# Mutations in a nanobody designed against an Lrp/AsnC family regulator

The starting design was a 126-residue nanobody modelled against the strands and helices of an Lrp/AsnC family transcriptional regulator from an unclassified Novosphingobium. All structures and binding outcomes were computed predictions, not measurements.

Target sequence: MARHKRLEKLGVITGYRTEIALALIRPSIRVMIEMRLARHSTDDFRHLEMLLREDNRVLEAAEISGKMDYYASLCLRDMNELRDFIDNLTGKAPVIEAVNSFVVLHMAKSPIVPPLE

Starting design: QVQLQESGGGLVMTGGSLRLSCAVSGRPIELFSFAWFRQAPGKEREFVSGMNPLFDKTYSADSVKDRFTISRDKTKNTVYLQMNSLKPEDTAVYYCAAVNRFSTRKLVEPSDYDYWGQGTQVTVSS

In silico complex, binder last:
Amino acid sequence: MARHKRLEKLGVITGYRTEIALALIRPSIRVMIEMRLARHSTDDFRHLEMLLREDNRVLEAAEISGKMDYYASLCLRDMNELRDFIDNLTGKAPVIEAVNSFVVLHMAKSPIVPPLE
Amino acid sequence: QVQLQESGGGLVMTGGSLRLSCAVSGRPIELFSFAWFRQAPGKEREFVSGMNPLFDKTYSADSVKDRFTISRDKTKNTVYLQMNSLKPEDTAVYYCAAVNRFSTRKLVEPSDYDYWGQGTQVTVSS
Repeated sequence: MARHKRLEKLGVITGYRTEIALALIRPSIRVMIEMRLARHSTDDFRHLEMLLREDNRVLEAAEISGKMDYYASLCLRDMNELRDFIDNLTGKAPVIEAVNSFVVLHMAKSPIVPPLE
Repeated sequence: QVQLQESGGGLVMTGGSLRLSCAVSGRPIELFSFAWFRQAPGKEREFVSGMNPLFDKTYSADSVKDRFTISRDKTKNTVYLQMNSLKPEDTAVYYCAAVNRFSTRKLVEPSDYDYWGQGTQVTVSS
């Protein structure tokens, strides 16, 4: 008991998390997207990154190597929300010239250390 | 896993109509993008018609535009190809193809698709 409090004071333990069986609370789908940009300016990347960072449905996002430029992982309610997400994102960031979406059919492994914020 | 089975092919006269069906088992069709391809003897497999189900948009090769229509029925978990005004050059084996990917671009290459049916023969006579 007291051992956990000491580790927190030392900064070794930075937080705790509770795993929630989201499917028991509400329906959801996990979707991975990749995006190609028509241009590669610093301003275009910064704008896309801001849009992704500000949307709580985006669980992670990263610039990637290869033919596509950007990746994001999403948690959405259903396919209608996926359509609306893509329409809104491409409308706000017209530099996006292509989006591929991949609906997760089965989650073989969950994240070990989720984001705390 | 998803499995695709085509049906509805056969012999038809020039100017006639045919509807091909692609029965999908294993997964709901709303999770997939679909297309029809065809392969005539001695030719490469070519794109016929495709569907972006996320946006309910369809697209077709120029050679079949306004004559062929791809559609789906979610309650029967089936994809269709309605073929009208058939010509002898439409004679081919027709394949249904699927992939668990939605794209804002048209998916017109065989390499875009992971799941394939066995094909159904369509023969258009003079």

Residues are numbered sequentially along each chain, not by an antibody scheme. CDR3 lay along a target strand, where binder Phe102 and Thr104 formed backbone hydrogen bonds with target Ser101 and Val99, respectively. Binder Ser103 hydrogen-bonded to target Asn100, and binder Arg101 rested against target Asn100 and Phe102. In CDR2, Leu54 and Phe55 covered a helical patch formed by target Leu82, Arg83, Ile86 and Asp87. Binder Arg27, Leu31 and Asn100 surrounded target Leu105, while binder Arg105 lay near target Arg36.

Round 1. Phe102Met, in CDR3, reduced predicted binding and was not kept. Methionine preserved the backbone bond to target Ser101 and contact with Met79, but lost target Val103, and CDR2 contacts with the helix were rearranged. A flexible side chain may have seated less firmly here than the ring.

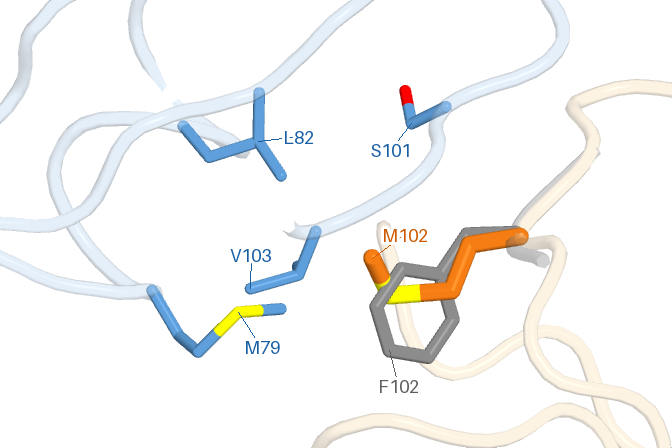
Phe102Met with target Met79, Leu82, Ser101 and Val103, showing the old side chain in gray, the new in orange and target residues in blue. Throughout, dashed lines are the polar contacts of just the one model drawn; the text follows the consensus of the predictions, so the two can differ.

Round 2. Val108Thr, later in CDR3, left predicted binding unchanged and was not adopted. Neither residue made a lasting contact with the target, which probably explains why adding a hydroxyl mattered little.

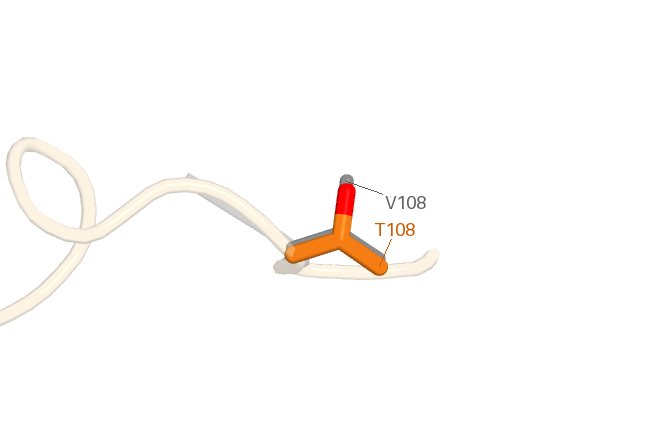
Val108Thr, with no target residue near enough to draw.

Round 3. Asn100Met, in CDR3, gave a better predicted binder, which became the working design. Asparagine had rested on target Leu105, whereas methionine only grazed target Phe102 and Leu105. Binder Arg27 also lost contact with that leucine. A nonpolar side chain may suit this hydrophobic patch, but the contacts themselves did not explain the gain.

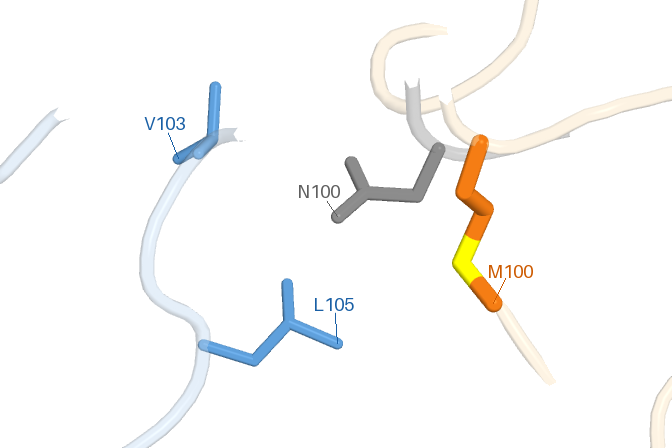
Asn100Met with target Val103 and Leu105.

Round 4. Leu54Glu in CDR2 and Phe102Tyr in CDR3 were together computed to be highly unfavorable and were discarded. The nanobody could no longer be placed reliably. Binder Leu54 had contacted target Met79, Leu82 and Arg83, and binder Phe102 had also met Met79. Burying a carboxylate or hydroxyl among these largely nonpolar groups could be costly, but the two effects were not separated.

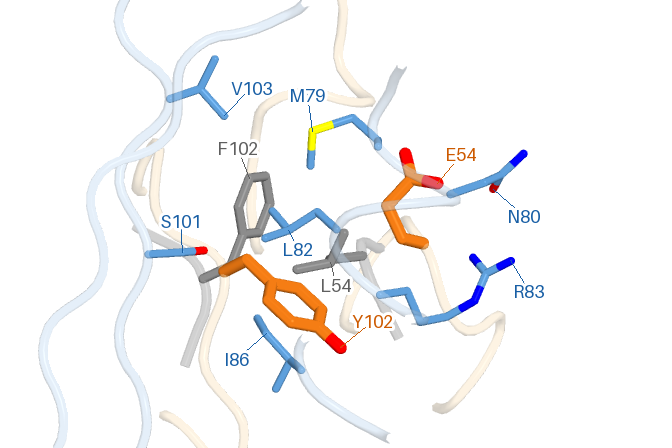
Leu54Glu and Phe102Tyr with target Met79, Leu82, Arg83, Ile86, Ser101 and Val103.

Round 5. With Phe55Leu, in CDR2, the modelled interface deteriorated sharply, so phenylalanine stayed. The ring had lain across target Arg83 and Ile86, while leucine merely brushed Asp87, suggesting that it was too small to cover the helix. New packing between binder Met100 and target Leu105 did not compensate.

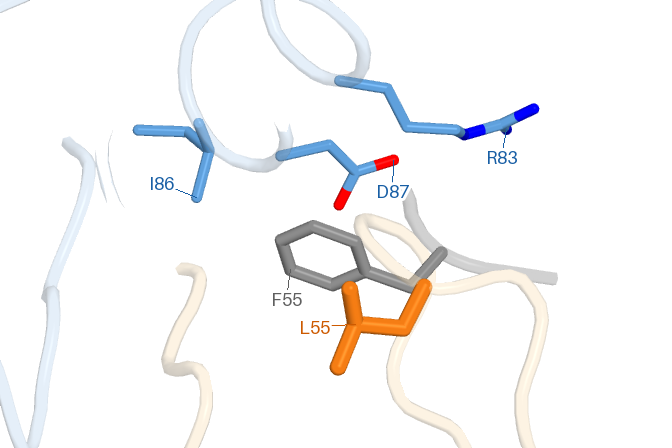
Phe55Leu with target Arg83, Ile86 and Asp87.

Round 6. The CDR3 pair Arg101Pro and Thr104Lys was far inferior by the score and was dropped. No dependable pose emerged. Arginine had lain against target Asn100 and Phe102, and threonine had hydrogen-bonded to target Val99. Proline restricts the backbone and lysine lacks threonine's hydroxyl, so either could have disturbed the strand pairing.

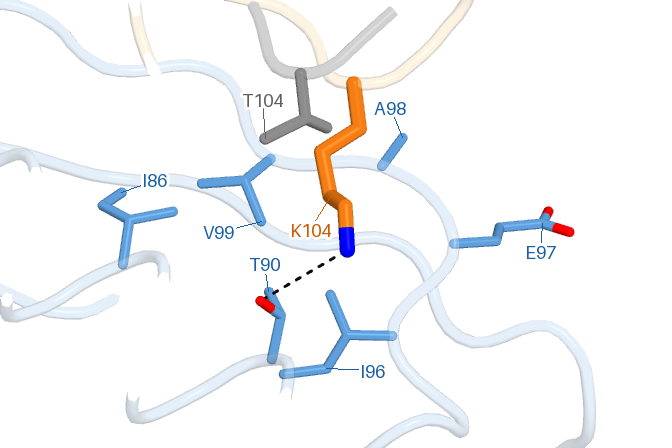
Thr104Lys with target Ile86, Thr90, Glu97, Ala98 and Val99.

Round 7. Ser103Thr, in CDR3, greatly reduced predicted binding and was rejected. Serine had hydrogen-bonded to target Asn100. Although threonine retains a hydroxyl, the mutant's placement was uncertain, perhaps because the added methyl crowded the site or altered the loop.

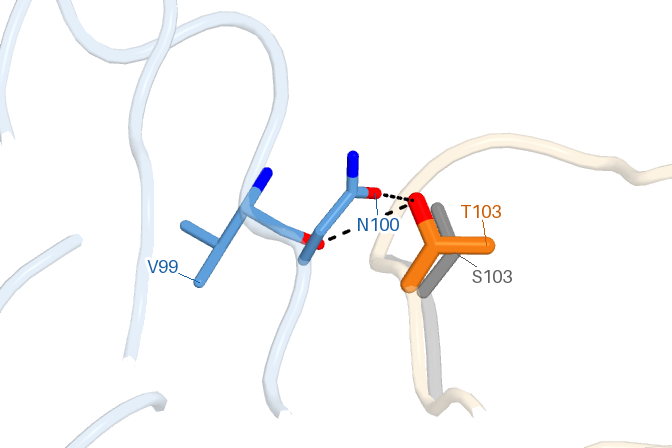
Ser103Thr with target Val99 and Asn100.

Round 8. Thr104Glu, in CDR3, produced a much poorer predicted binder and was not kept. Glutamate still touched target Val99, but both hydrogen bonds to that residue's backbone disappeared. Threonine's hydroxyl and main chain probably worked together to fasten this end of the loop.

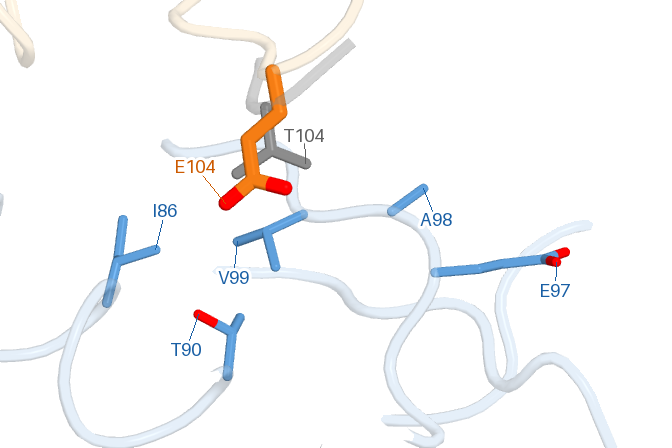
Thr104Glu with target Ile86, Thr90, Glu97, Ala98 and Val99.

Round 9. Combining Phe55Ile with Thr104Glu was computed to be strongly unfavorable, and neither was retained. The complex was too uncertain for contacts to be assigned. The pair removed the ring covering target Arg83 and Ile86 and the hydroxyl bonded to target Val99. Because Thr104Glu had been damaging alone, isoleucine's contribution remained unknown.

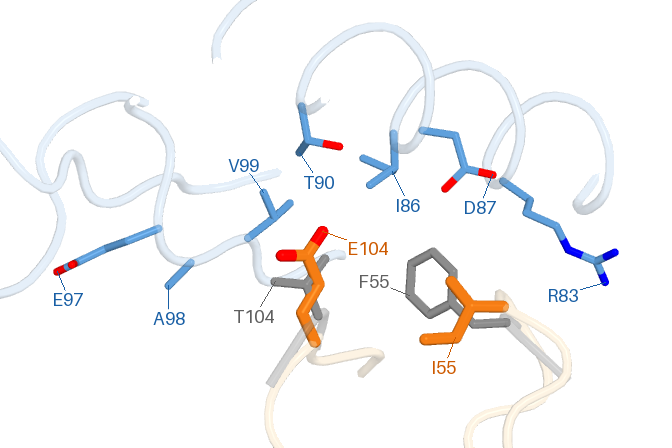
Phe55Ile and Thr104Glu with target Arg83, Ile86, Asp87 and Val99.

Round 10. Ser103Tyr was far inferior to the working design by the score and was set aside. No reliable binding position was found once a bulky ring replaced the serine bonded to target Asn100. Together with round 7, this suggested that there was room only for a very small side chain.

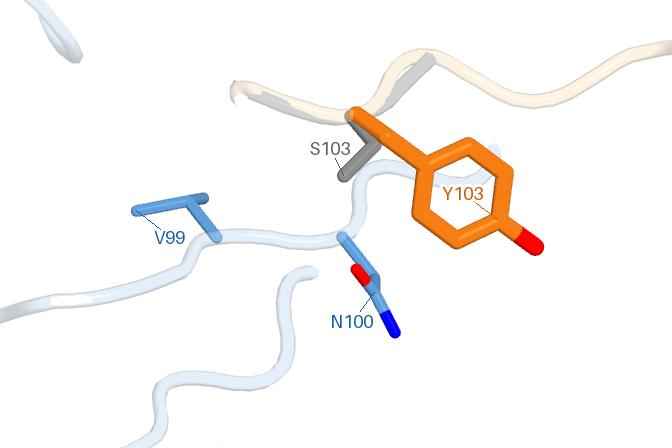
Ser103Tyr with target Val99 and Asn100.

Round 11. Arg105Gly, in CDR3, sharply reduced predicted binding, so arginine remained. Glycine removed a positive charge near target Arg36 and made no persistent contact, while binder Met100 settled against target Leu105. These changes did not account for the loss; glycine may have made the loop too flexible.

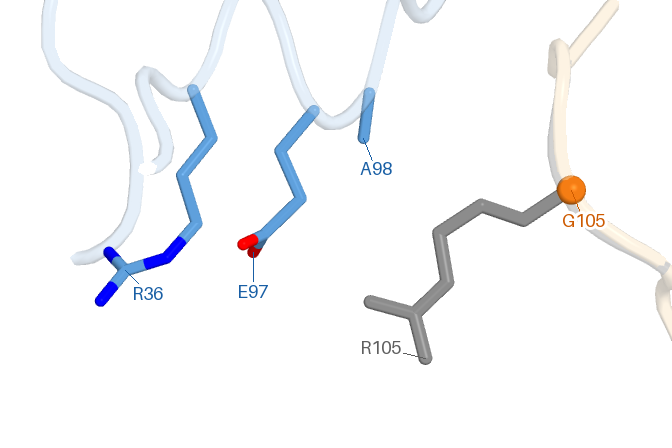
Arg105Gly with target Arg36, Glu97 and Ala98.

Round 12. With Phe102Leu, the modelled interface improved, and the mutation joined Asn100Met in the working design. Leucine kept the backbone bond and packing with target Ser101 but gave up Met79, and binder Leu31 lost contact with target Leu105. The contacts offered no clear reason for the gain. A compact, branched side chain possibly fitted beside the strand better than phenylalanine or methionine.

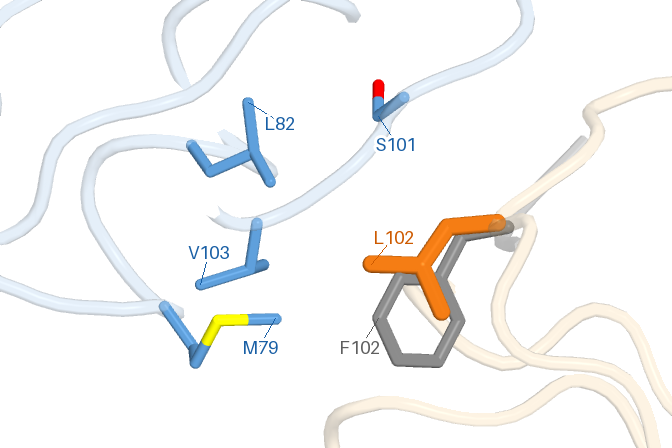
Phe102Leu with target Met79, Leu82, Ser101 and Val103.

Round 13. The reversion Met100Asn yielded a much poorer predicted binder, and methionine was retained. In the working design it now rested on target Leu105, whereas asparagine only skimmed target Phe102 and Leu105. This agreed with round 3 and suggested a preference for a hydrophobic residue here.

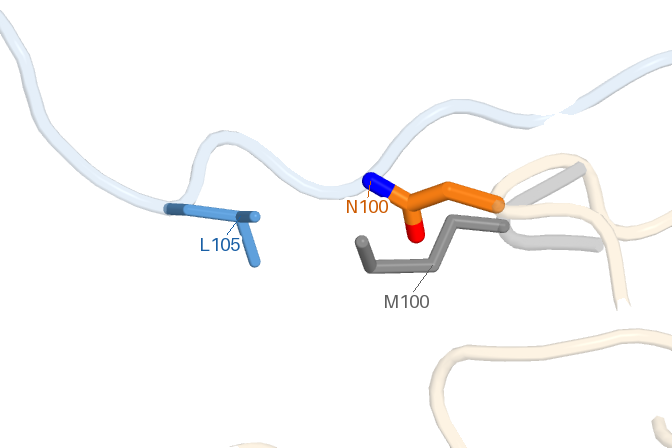
Met100Asn with target Leu105.

Round 14. Arg27Leu, in CDR1, was computed to be neutral and was not carried forward. Both side chains made only glancing contact with target Leu105, so the positive charge appeared dispensable.

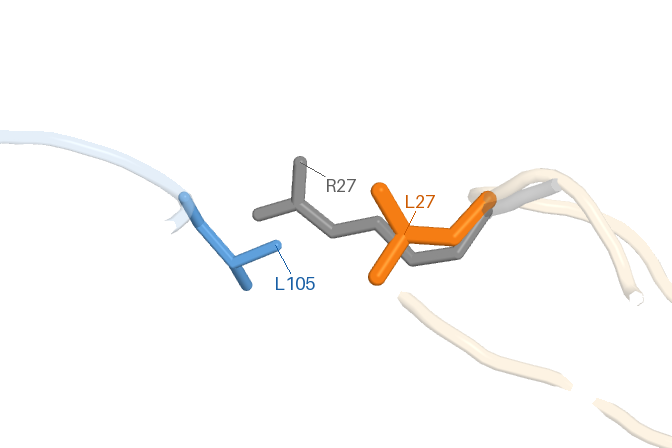
Arg27Leu with target Leu105.

Round 15. Arg101Met and Arg105Asn, both in CDR3, together improved predicted binding and entered the working design. Methionine preserved the packing against target Asn100 and Phe102. Asparagine kept a contact that arginine had by then formed with target Ala98, without placing a like charge beside target Arg36. Reduced repulsion or a better nonpolar match could have helped, but neither mutation was tested alone.

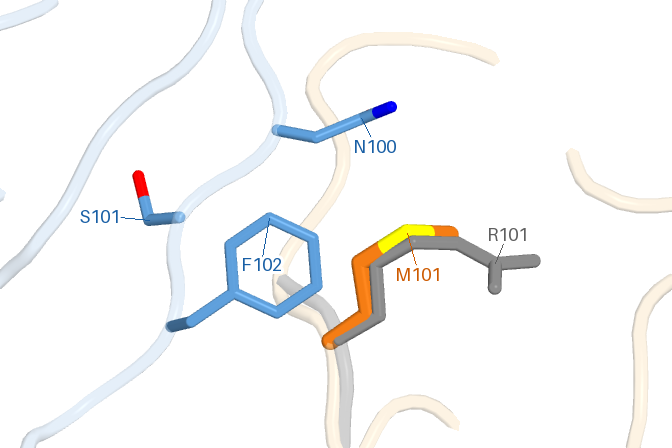
Arg101Met with target Asn100, Ser101 and Phe102.

Round 16. The CDR1 pair Arg27Ser and Leu31Gln was inferior by the score and was dropped. Arginine had by now settled on target Leu105 and leucine on target Val103. Serine made no stable contact, glutamine only grazed those two residues, and binder Asn105 lost target Ala98. Poorer coverage of the hydrophobic patch was a plausible cause, attributable to either mutation or both.

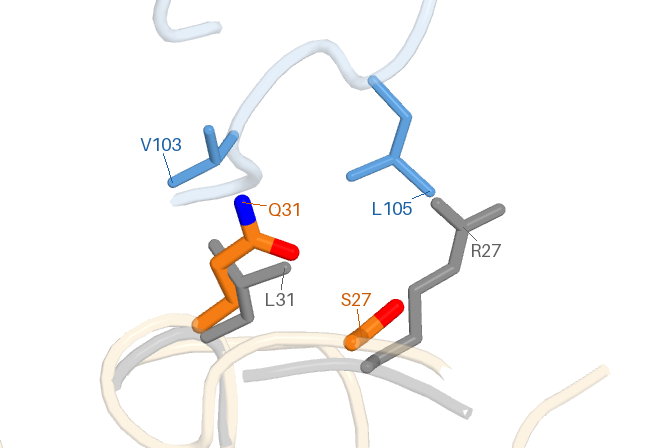
Arg27Ser and Leu31Gln with target Val103 and Leu105.

Round 17. With Leu31Asp, the modelled interface deteriorated severely, and leucine was kept. The nanobody shifted, putting aspartate against target Met79 where leucine had met Val103. Binder Arg27, Leu54 and Phe55 lost target Leu105, Leu82 and Arg83, respectively, although binder Glu30, Met100 and Leu102 gained contacts. A charge at a hydrophobic site probably drove the rearrangement.

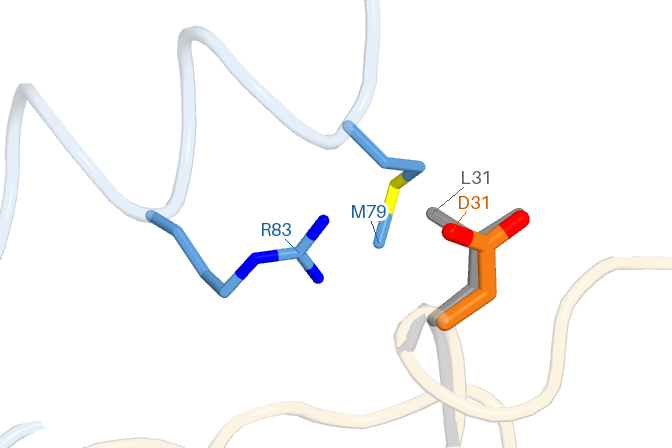
Leu31Asp with target Met79 and Arg83, the previous binder superimposed on the new pose.

Round 18. After Asn105Tyr, predicted binding was essentially unchanged, and asparagine stayed. Both residues lay against target Ala98, suggesting that this position accepted extra bulk without benefiting from it.

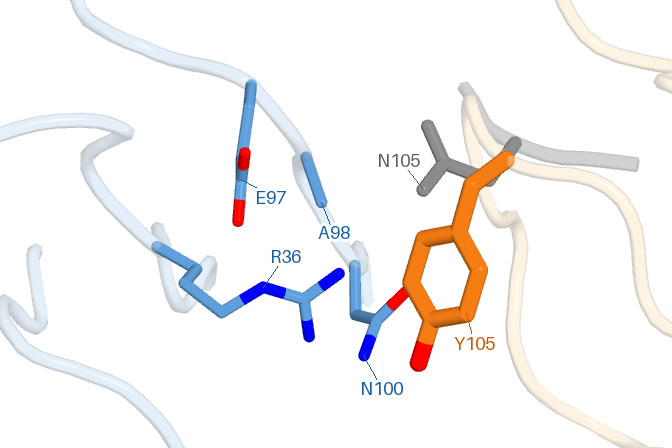
Asn105Tyr with target Arg36, Glu97, Ala98 and Asn100.

The best design was that of round 15, carrying Asn100Met, Arg101Met, Phe102Leu and Arg105Asn. It was a far better predicted binder than the starting design, and its interface was modelled with confidence.

Final design: QVQLQESGGGLVMTGGSLRLSCAVSGRPIELFSFAWFRQAPGKEREFVSGMNPLFDKTYSADSVKDRFTISRDKTKNTVYLQMNSLKPEDTAVYYCAAVMMLSTNKLVEPSDYDYWGQGTQVTVSS

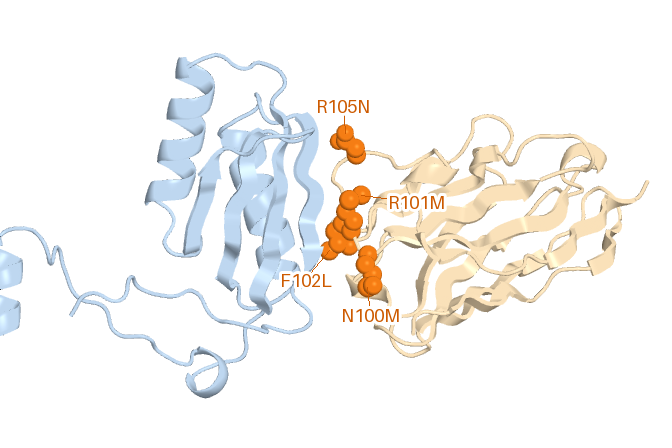
The final complex, with the target in pale blue, the binder in pale orange and side chains that differ from the start as orange spheres.

Overall, the predictions favored a CDR3 paired with the target strand, through backbone bonds from binder positions 102 and 104 to target Ser101 and Val99. They favored leucine at binder position 102, a small serine at 103 to bond with target Asn100, and threonine at 104 to add a side-chain bond to Val99. Hydrophobic binder residues flanked this core: Leu54 and the aromatic Phe55 on the helix, Leu31 on target Val103, and Met100 near target Leu105. Uncharged methionine and asparagine were preferred, as a pair, to the arginines at binder positions 101 and 105.

On the binder, the predictions argued against enlarging Ser103, shrinking Phe55 to leucine, placing an acidic residue at 31 or 104, or using asparagine at 100, methionine at 102 or glycine at 105.